# Changing an antibody Fv at its interface with a Balneolaceae MIP18 family-like protein

The starting design was an antibody Fv that sat across a surface made mostly of loops on the target, a MIP18 family-like domain-containing protein from Balneolaceae. All structures and binding effects described here were computed, and none was measured.

Target sequence: MDSTPIDRRTIVRQLRDVIDPELGVNIVDLGLVYNILIGDDKVVLEYTVTTPGCPMRRYLQQEIEKALESIEEIDNYEAKIVWEPEWNVDMIKDDVEFFAHPPPQQRV

Starting design: VH: QVQLVQSGAEVKKPGASVKVSCKAFGYTFTKSLIHWVRQAPGQGLEWVGWIFPLNGVAKYAQKFQGRVTMTRDTSISTAYMELSRLRSDDTAVYYCARDVLSGNSPNLDVWGQGTMVTVSS VL: DIQMTQSPSSVSASVGDRVTIACRASQDISNYLNWYQQRPGKAPQLLIYAASTLQSGVPSRFSGSGSGTDFTLTINSLQPEDFATYYCQQAWDRRVTFGGGTKLEIK

Modelled complex:
Amino acid sequence: MDSTPIDRRTIVRQLRDVIDPELGVNIVDLGLVYNILIGDDKVVLEYTVTTPGCPMRRYLQQEIEKALESIEEIDNYEAKIVWEPEWNVDMIKDDVEFFAHPPPQQRV
Amino acid sequence: QVQLVQSGAEVKKPGASVKVSCKAFGYTFTKSLIHWVRQAPGQGLEWVGWIFPLNGVAKYAQKFQGRVTMTRDTSISTAYMELSRLRSDDTAVYYCARDVLSGNSPNLDVWGQGTMVTVSS
Amino acid sequence: DIQMTQSPSSVSASVGDRVTIACRASQDISNYLNWYQQRPGKAPQLLIYAASTLQSGVPSRFSGSGSGTDFTLTINSLQPEDFATYYCQQAWDRRVTFGGGTKLEIK
């Protein structure tokens, strides 16, 4: 029985459920997802944060991991923070229909 | 020119509310944060909170949680801060300031002229 | 909660002097430290960001240094218009905090 190939669009869709807890925009539309590398054995996600000292980095990492784990076709993954290029507001996607709802409160 | 212009001075009695406006000029209002910072007479700067005009999400200093509400109207590029249940120690100049969301850190590069709020019996 | 401590709280100096102002963070904030100048009756103005980078239009007599927890603002060849209060601000977290300020008096 053949396994279903990992679809980049499925990964992007799940990552759109991950909301940056500071700005309240999903991490795809916020421009925080830099690269999705789909290999034979492993999916590597390269992402960044809007503030390097943000205490919410661990929360964001955990939510990204939950999103990737929810995809049955992914057996092995790595989600890692990268710092180049530096994020800026011009990376927010031009056609974003943003949430009006506040993000969940987070405590470290 | 990039500029933030605030509403005029207010005099209020204890228990009232005040709403201060901050109109943005010369840049894309939704592509930055607006912080509110106050300064009591003769004292230093105190952060009140910020709003993201793109989606209206706001964060408040714990001291003000439950008494402050930050909103915006993107059609007129204007941010608002409302402070309720005023007391005499809320007497201060209230500033709005732009955080450009560039370089991963909050650089408050443009400030409004300030709005004096006086709370007296 | 990142506390910012400035010293001294005030300083008197003459035109042409070199003045230094210290700022200490309660935790490592790398180089995410800003300086503001506030002239009497005016709003603060961004002077330096990322510890040492001058904001556009700021005279070269201003400089910043430091990283981690200890930071310094230096004014070389003090001018009459430099009479102001100076604030540091941690830029590590968007929940910003300010130092208590240093009032510079020109004599």

Numbering is sequential along each chain and follows no antibody convention.

Heavy-chain Leu33, Trp50 and Phe52 gathered around target Leu23, whose backbone formed a hydrogen bond with heavy-chain Asn55. Heavy-chain Lys31, Leu101 and Asn104 met the stretch around target Trp87 and Val89. The light chain covered target Thr50 through Gly53, and light-chain Asp93 lay near another negative charge, target Glu22.

## 1. Heavy-chain position 33

Changing heavy-chain leucine 33 to phenylalanine gave a variant that ranked far worse than the start. Leucine had rested against target Leu23, but with phenylalanine the complex could not be modelled reliably. The ring may have been too bulky, although there were no dependable contacts to confirm that. Leucine stayed.

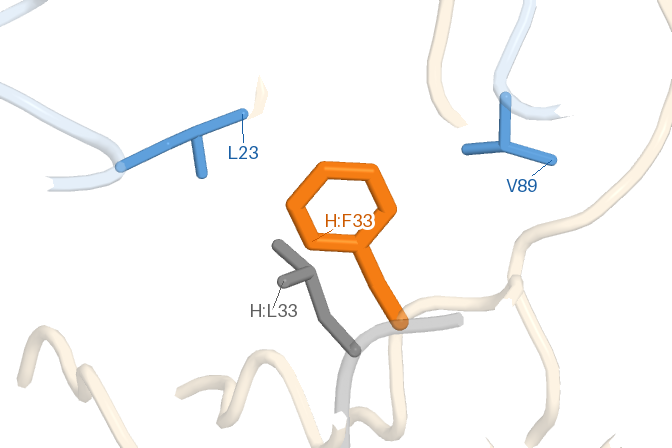
Heavy-chain leucine 33 to phenylalanine, with the old side chain in gray, the new one in orange and target Leu23 and Val89 in blue. Each close-up shows one of several predicted models, with close polar atoms joined by dashes; the description keeps to bonds found in a majority of the models.

## 2. Heavy-chain 52 and light-chain 93

With heavy-chain phenylalanine 52 to tyrosine and light-chain aspartate 93 to glutamate, predicted affinity fell. The tyrosine still met target Leu23, while the glutamate only grazed target Thr51 and Gly53. Heavy-chain Leu54 and Asn55 lost contact with target Phe98, so the added hydroxyl may have nudged their loop. The changes were not tested separately, and neither was kept.

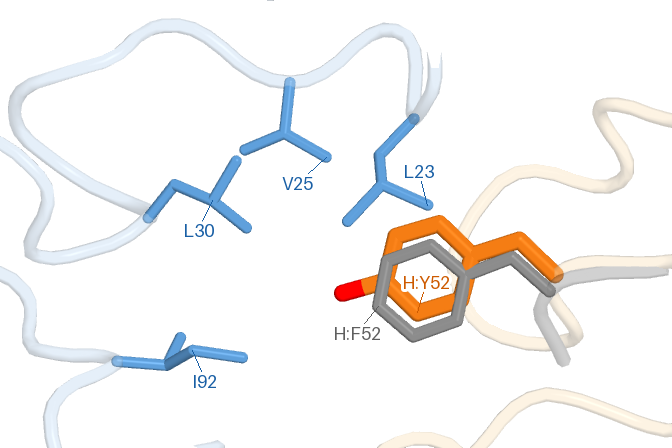
Heavy-chain phenylalanine 52 to tyrosine beside target Leu23, Val25, Leu30 and Ile92.

## 3. Heavy-chain 31, 104 and 106 and light-chain 95

This variant combined heavy-chain lysine 31 to arginine, asparagine 104 to arginine and proline 106 to valine with light-chain arginine 95 to glutamine. It was predicted to bind better and became the best design so far.

Where the lysine had simply leaned on target Val89, heavy-chain Arg31 added hydrogen bonds to the backbone of target Val89 and Ile92 and a salt bridge to Asp94. Heavy-chain Asn104 had bonded only to the backbone of target Trp87. The longer arginine also reached target Thr48 and the backbone of Val49, Trp83 and Pro85.

Heavy-chain 106 and light-chain 95 made no consistent target contact before or after. Elsewhere, light-chain Arg94 gained a salt bridge to target Glu22, while heavy-chain Lys59 lost its contacts. The new arginines, both rich in hydrogen-bond donors, offered the likeliest explanation, but no single change could be credited.

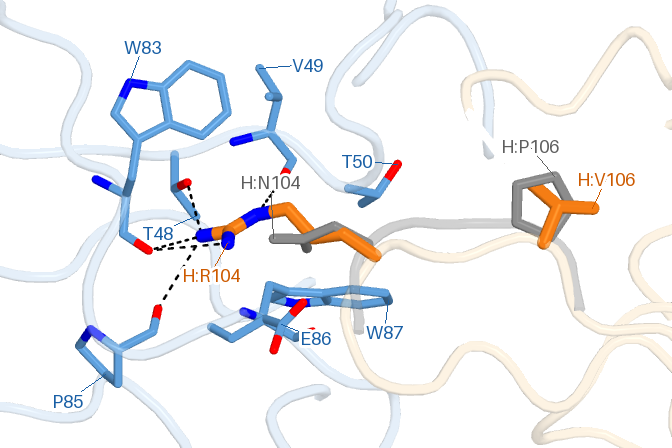
Heavy-chain asparagine 104 to arginine and proline 106 to valine, with target Thr48, Val49, Trp83, Pro85 and Trp87.

## 4. Heavy-chain 31 and light-chain 94

Heavy-chain arginine 31 to lysine, together with light-chain arginine 94 to glycine, ranked worse than the best design so far and was dropped. Lysine preserved the salt bridge to target Asp94 but not the backbone hydrogen bonds. Glycine, having no side chain, gave up the contacts with target Glu22, Thr50 and Thr51. Heavy-chain Lys59 took over the pairing with target Glu22, apparently without making up the difference.

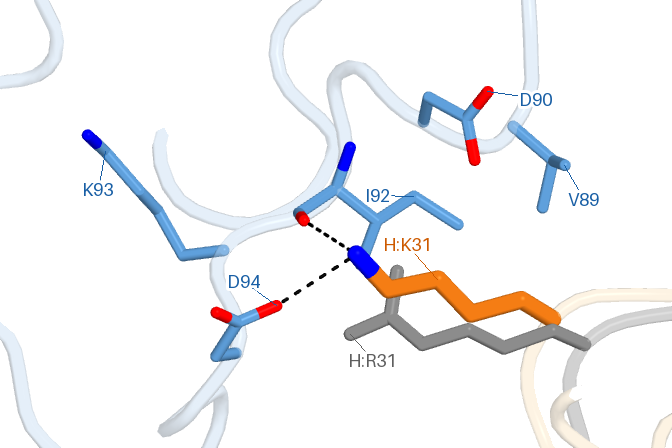
Heavy-chain arginine 31 to lysine near target Val89, Ile92 and Asp94.

## 5. Heavy-chain position 103

Predicted affinity fell on changing heavy-chain glycine 103 to glutamate, so glycine remained. Its backbone had formed a hydrogen bond with the backbone of target Trp87, whereas glutamate merely brushed target Glu86, Trp87 and Asn88. The loop may have needed glycine's flexibility, and an acid next to target Glu86 was probably unwelcome.

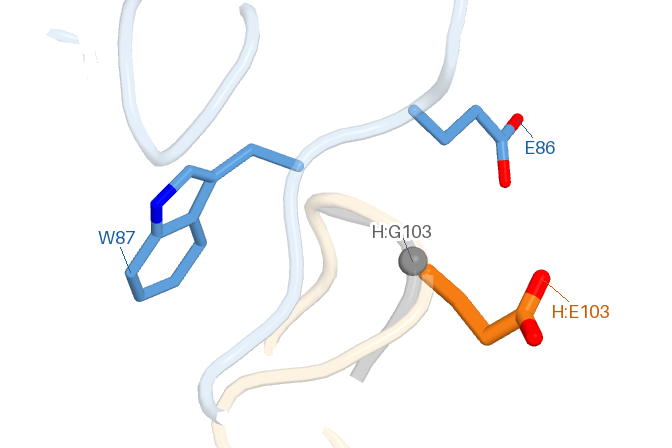
Heavy-chain glycine 103 to glutamate beside target Glu86 and Trp87.

## 6. Heavy-chain position 55

Heavy-chain asparagine 55 to histidine made the design far less likely to bind, by the model, and was not kept. Asparagine had formed hydrogen bonds with the backbone of target Leu23 and Gly24. Histidine retained the Leu23 bond and touched target Val25, but lost the bond to Gly24. The size of the drop suggested that a compact amide suited this turn especially well.

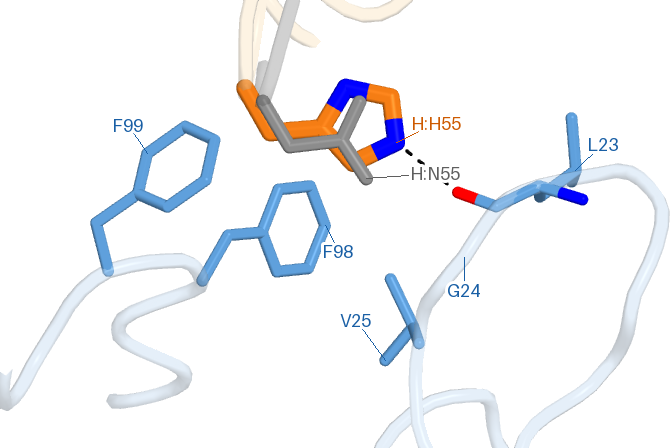
Heavy-chain asparagine 55 to histidine, with target Leu23, Gly24, Val25 and Phe98.

## 7. Light-chain positions 93 and 94

Light-chain aspartate 93 to threonine and arginine 94 to tyrosine raised predicted affinity, and both were carried forward. Threonine lay against target Gly53 as aspartate had. Tyrosine gave up the salt bridge to target Glu22 but kept a hydrogen bond to Thr50, and its ring extended the packing from Glu22 and Thr51 to Leu23 and Thr50.

Broader packing, removal of an acid facing an acidic target, or both may have helped. The gain came even though heavy-chain Gly103 lost its backbone bond to target Trp87.

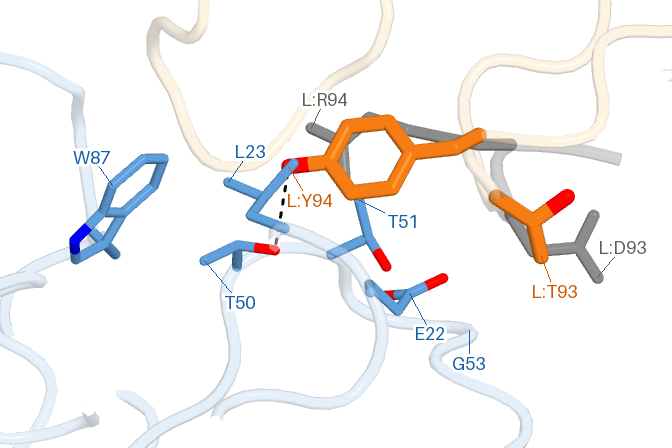
Light-chain arginine 94 to tyrosine and aspartate 93 to threonine, with target Glu22, Leu23, Thr50, Thr51 and Gly53.

## 8. Heavy-chain positions 31 and 52

A variant with heavy-chain arginine 31 to tyrosine and phenylalanine 52 to leucine was predicted to bind far worse and was discarded. Tyrosine still lay against target Val89 and Ile92 but made no hydrogen bonds to their backbone. Leucine scarcely reached target Leu23, which the larger ring had contacted directly. Separate patches were weakened together, and either could have driven the result.

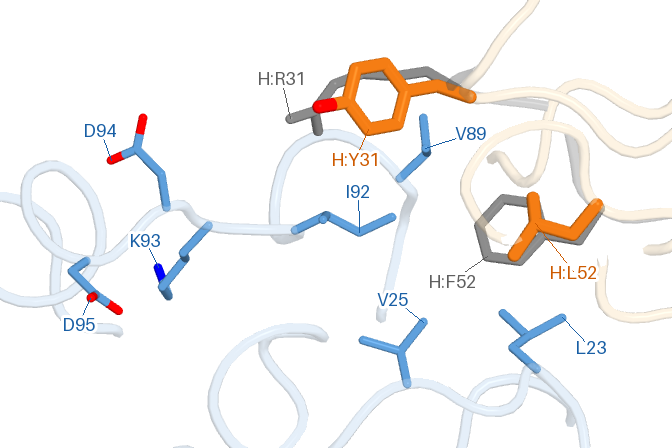
Heavy-chain arginine 31 to tyrosine and phenylalanine 52 to leucine, with target Leu23, Val25, Val89 and Ile92.

## 9. Heavy-chain positions 55 and 104

Next came heavy-chain asparagine 55 to isoleucine and arginine 104 to leucine, which ranked far worse and were not retained. Isoleucine touched target Gly24 and Val25, and leucine touched target Thr50, Trp83, Glu86 and Trp87, but the hydrogen bonds at both positions disappeared. Covering polar backbone groups with hydrocarbon probably left them without partners.

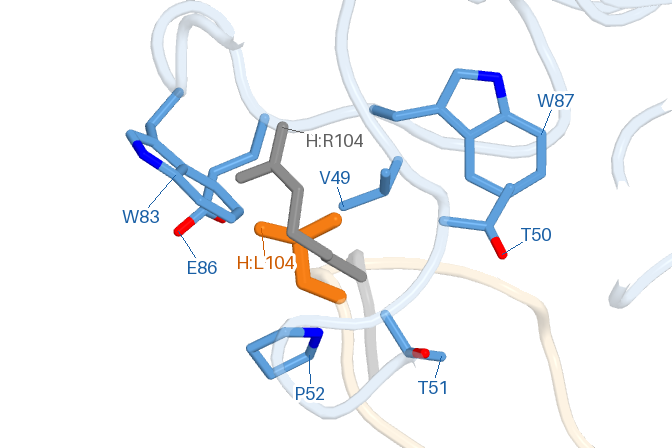
Heavy-chain arginine 104 to leucine among target Val49, Thr50, Trp83, Glu86 and Trp87.

## 10. Heavy-chain position 31

On its own, heavy-chain arginine 31 to phenylalanine lowered predicted affinity, so arginine stayed. The ring kept contact with target Val89 but lost Ile92 and the backbone hydrogen bonds. A wholly nonpolar side chain may have been a poor match for this polar edge of the site.

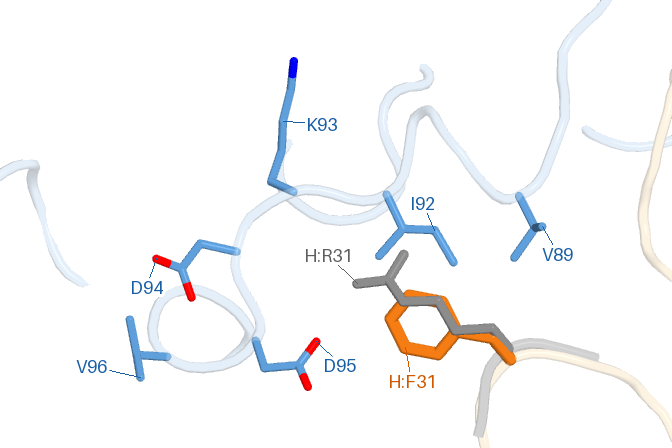
Heavy-chain arginine 31 to phenylalanine near target Val89, Ile92 and Asp94.

## 11. Heavy-chain positions 52 and 55

Heavy-chain phenylalanine 52 to histidine plus asparagine 55 to glutamine left the design far less likely to bind, by the model. Neither was kept. The original residues had held the side chain of target Leu23 and the backbone of Leu23 and Gly24. The variant had no trustworthy placement on the target, so its contacts could not explain the drop. A more polar ring and a longer amide may have spoiled a close fit.

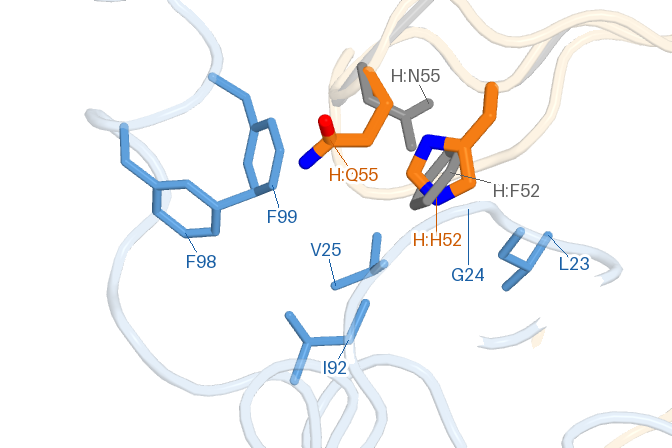
Heavy-chain asparagine 55 to glutamine and phenylalanine 52 to histidine, overlaid on the earlier design's pose, with target Leu23, Gly24, Val25 and Phe98.

## 12. Heavy-chain 33, 57 and 101 and light-chain 95

Heavy-chain leucine 33 to phenylalanine, valine 57 to threonine and leucine 101 to tyrosine came with light-chain glutamine 95 to lysine. Predicted affinity fell sharply, and the set was dropped.

Heavy-chain Phe33 now reached target Trp87 and Val89 as well as Leu23, and heavy-chain Thr57 bonded to the backbone of target Leu23. However, heavy-chain Tyr101 shifted toward target Thr50 and Thr51 and lost the backbone bond to Val89, while heavy-chain Arg104 lost its bonds to target Thr48 and Val49. Light-chain Lys95 made no lasting contact. The larger rings may have won new contacts by displacing more useful ones.

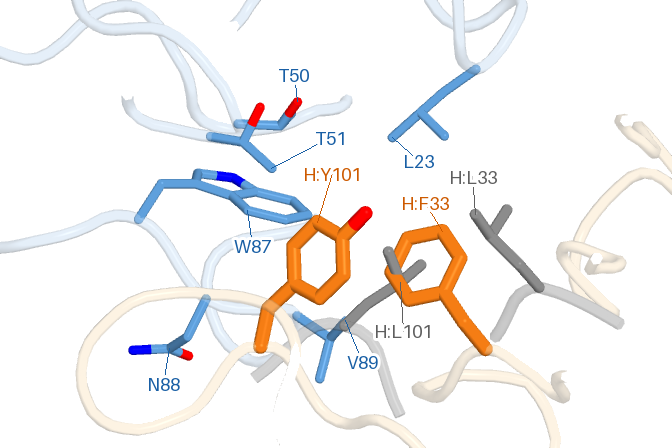
Heavy-chain leucine 101 to tyrosine and leucine 33 to phenylalanine, with target Leu23, Thr50, Thr51, Trp87 and Val89.

## 13. Heavy-chain position 101

The single change of heavy-chain leucine 101 to methionine ranked better and was carried forward. Methionine preserved the packing against target Trp87 and Val89 and the backbone bond to Val89, and it also reached target Leu23. Its flexible, unbranched side chain seemed to join the hydrophobic patches without disturbing its neighbours.

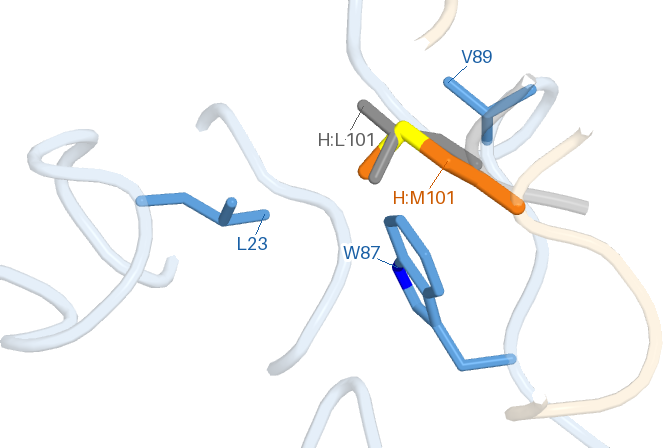
Heavy-chain leucine 101 to methionine, with target Leu23, Trp87 and Val89.

## 14. Heavy-chain 104 and light-chain 32

With heavy-chain arginine 104 to glutamine and light-chain tyrosine 32 to arginine, the variant was predicted to bind better and became the best design so far. Glutamine covered less surface but retained the hydrogen bonds to target Thr48 and the backbone of Val49 and Trp87. Light-chain Arg32 stayed against target Pro52 and added a salt bridge to Glu86. Heavy-chain Asn55 also regained contact with target Phe98.

One reading was that heavy-chain 104 needed reach and hydrogen bonding more than charge, and that the charge was better placed on the light chain. Neither change was tested alone.

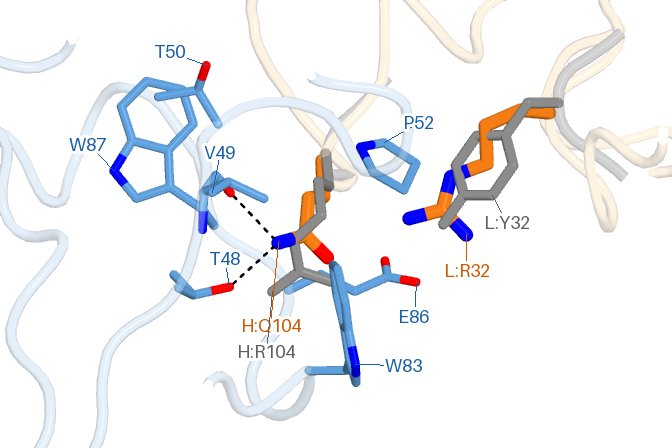
Heavy-chain arginine 104 to glutamine and light-chain tyrosine 32 to arginine, with target Thr48, Val49, Pro52, Glu86 and Trp87.

## 15. Heavy-chain 31 and 104 and light-chain 32 and 93

This variant joined heavy-chain arginine 31 to lysine and glutamine 104 to glycine with light-chain arginine 32 to tyrosine and threonine 93 to asparagine. It ranked far worse and was set aside.

Lysine kept the salt bridge to target Asp94 without arginine's backbone bonds, and glycine kept only the backbone bond to target Trp87. Tyrosine replaced the salt bridge to target Glu86 with a hydrogen bond, while asparagine still touched target Gly53. The polar losses probably added up, though their shares could not be separated.

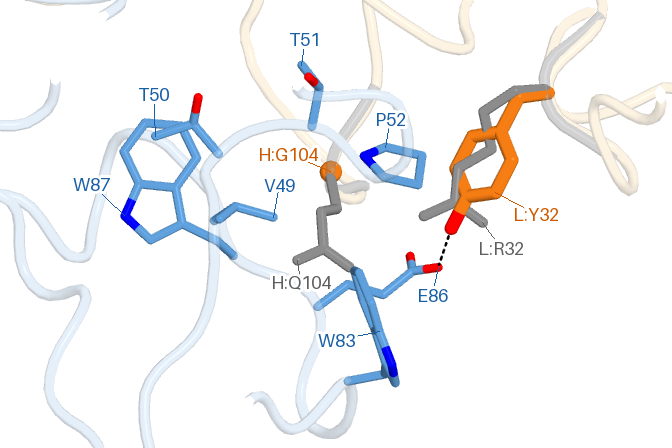
Heavy-chain glutamine 104 to glycine and light-chain arginine 32 to tyrosine, with target Val49, Pro52, Trp83, Glu86 and Trp87.

## 16. Heavy-chain positions 31 and 102

Heavy-chain arginine 31 to histidine and serine 102 to glycine left predicted affinity about the same and were not adopted. Histidine touched target Val89 but lost the backbone bonds and the salt bridge to Asp94. Glycine, like serine, only skimmed target Trp87 and Asn88. The contacts did not explain why so little changed. Either glycine compensated, or arginine's bonds mattered less than they appeared to.

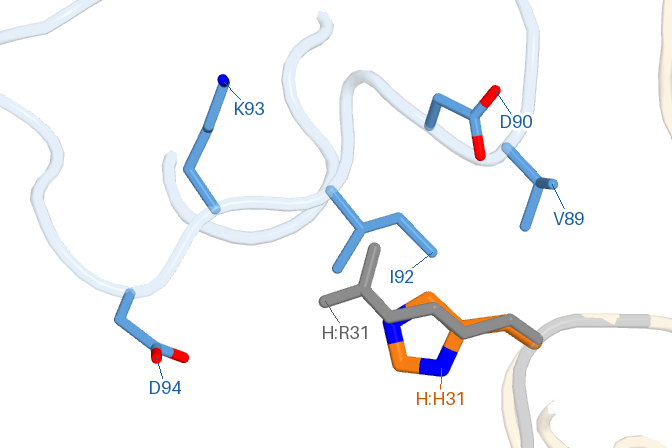
Heavy-chain arginine 31 to histidine near target Val89, Ile92, Lys93 and Asp94.

## 17. Heavy-chain 101, 104 and 106 and light-chain 94

Heavy-chain methionine 101 to leucine, glutamine 104 to asparagine and valine 106 to proline were combined with light-chain tyrosine 94 to phenylalanine. The variant was predicted to bind worse and was not kept.

Leucine no longer reached target Leu23, and the shorter asparagine missed the bonds to target Thr48 and Val49. Phenylalanine packed as tyrosine had but, lacking the hydroxyl, lost the bond to target Thr50. Proline, like valine, hardly met target Thr51. Any of the lost contacts could have contributed.

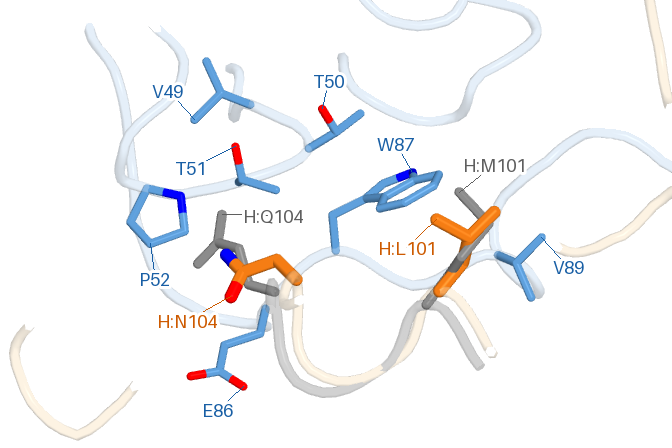
Heavy-chain glutamine 104 to asparagine and methionine 101 to leucine, with target Val49, Glu86, Trp87 and Val89.

## The final design and what the predictions favor

Variant 14 was the best overall. It ranked far better than the start, and its interface was predicted with confidence. It carried heavy-chain Arg31, Met101, Gln104 and Val106, and light-chain Arg32, Thr93, Tyr94 and Gln95.

Final design: VH: QVQLVQSGAEVKKPGASVKVSCKAFGYTFTRSLIHWVRQAPGQGLEWVGWIFPLNGVAKYAQKFQGRVTMTRDTSISTAYMELSRLRSDDTAVYYCARDVMSGQSVNLDVWGQGTMVTVSS VL: DIQMTQSPSSVSASVGDRVTIACRASQDISNRLNWYQQRPGKAPQLLIYAASTLQSGVPSRFSGSGSGTDFTLTINSLQPEDFATYYCQQAWTYQVTFGGGTKLEIK

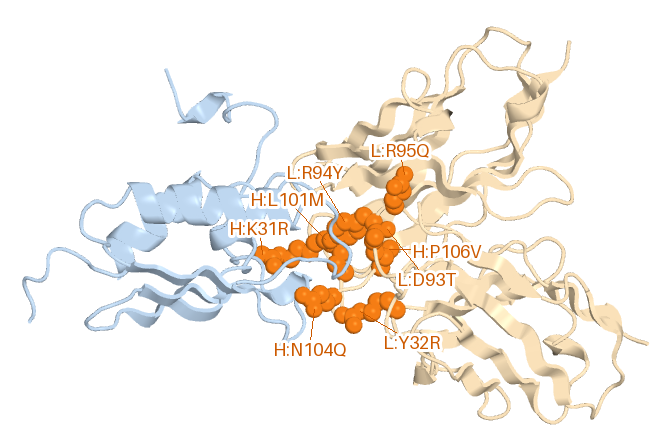
The whole final complex, with the target in pale blue, the binder in pale orange and the side chains that differ from the start as orange spheres.

The predictions favor a snug hydrophobic cluster around target Leu23, made of heavy-chain Leu33, Trp50, Phe52 and Met101 and light-chain Tyr94. Methionine, which also reaches target Trp87 and Val89, was the only gain isolated by a single change.

Around that cluster, they favor polar side chains of suitable length: asparagine at heavy-chain 55 for the backbone of target Leu23 and Gly24, and glutamine at heavy-chain 104 for target Thr48 and Val49. Arginine at light-chain 32 complements target Glu86. Arginine also suits heavy-chain 31, although histidine was tolerated there alongside heavy-chain Gly102.

The changes to avoid, by the model, are phenylalanine at heavy-chain 31 or 33, histidine at heavy-chain 55 and glutamate at heavy-chain 103. Combined variants also argue, less directly, against replacing heavy-chain Phe52, putting a bulky ring at heavy-chain 101, or removing the hydrogen-bonding reach of heavy-chain 104 and light-chain 94.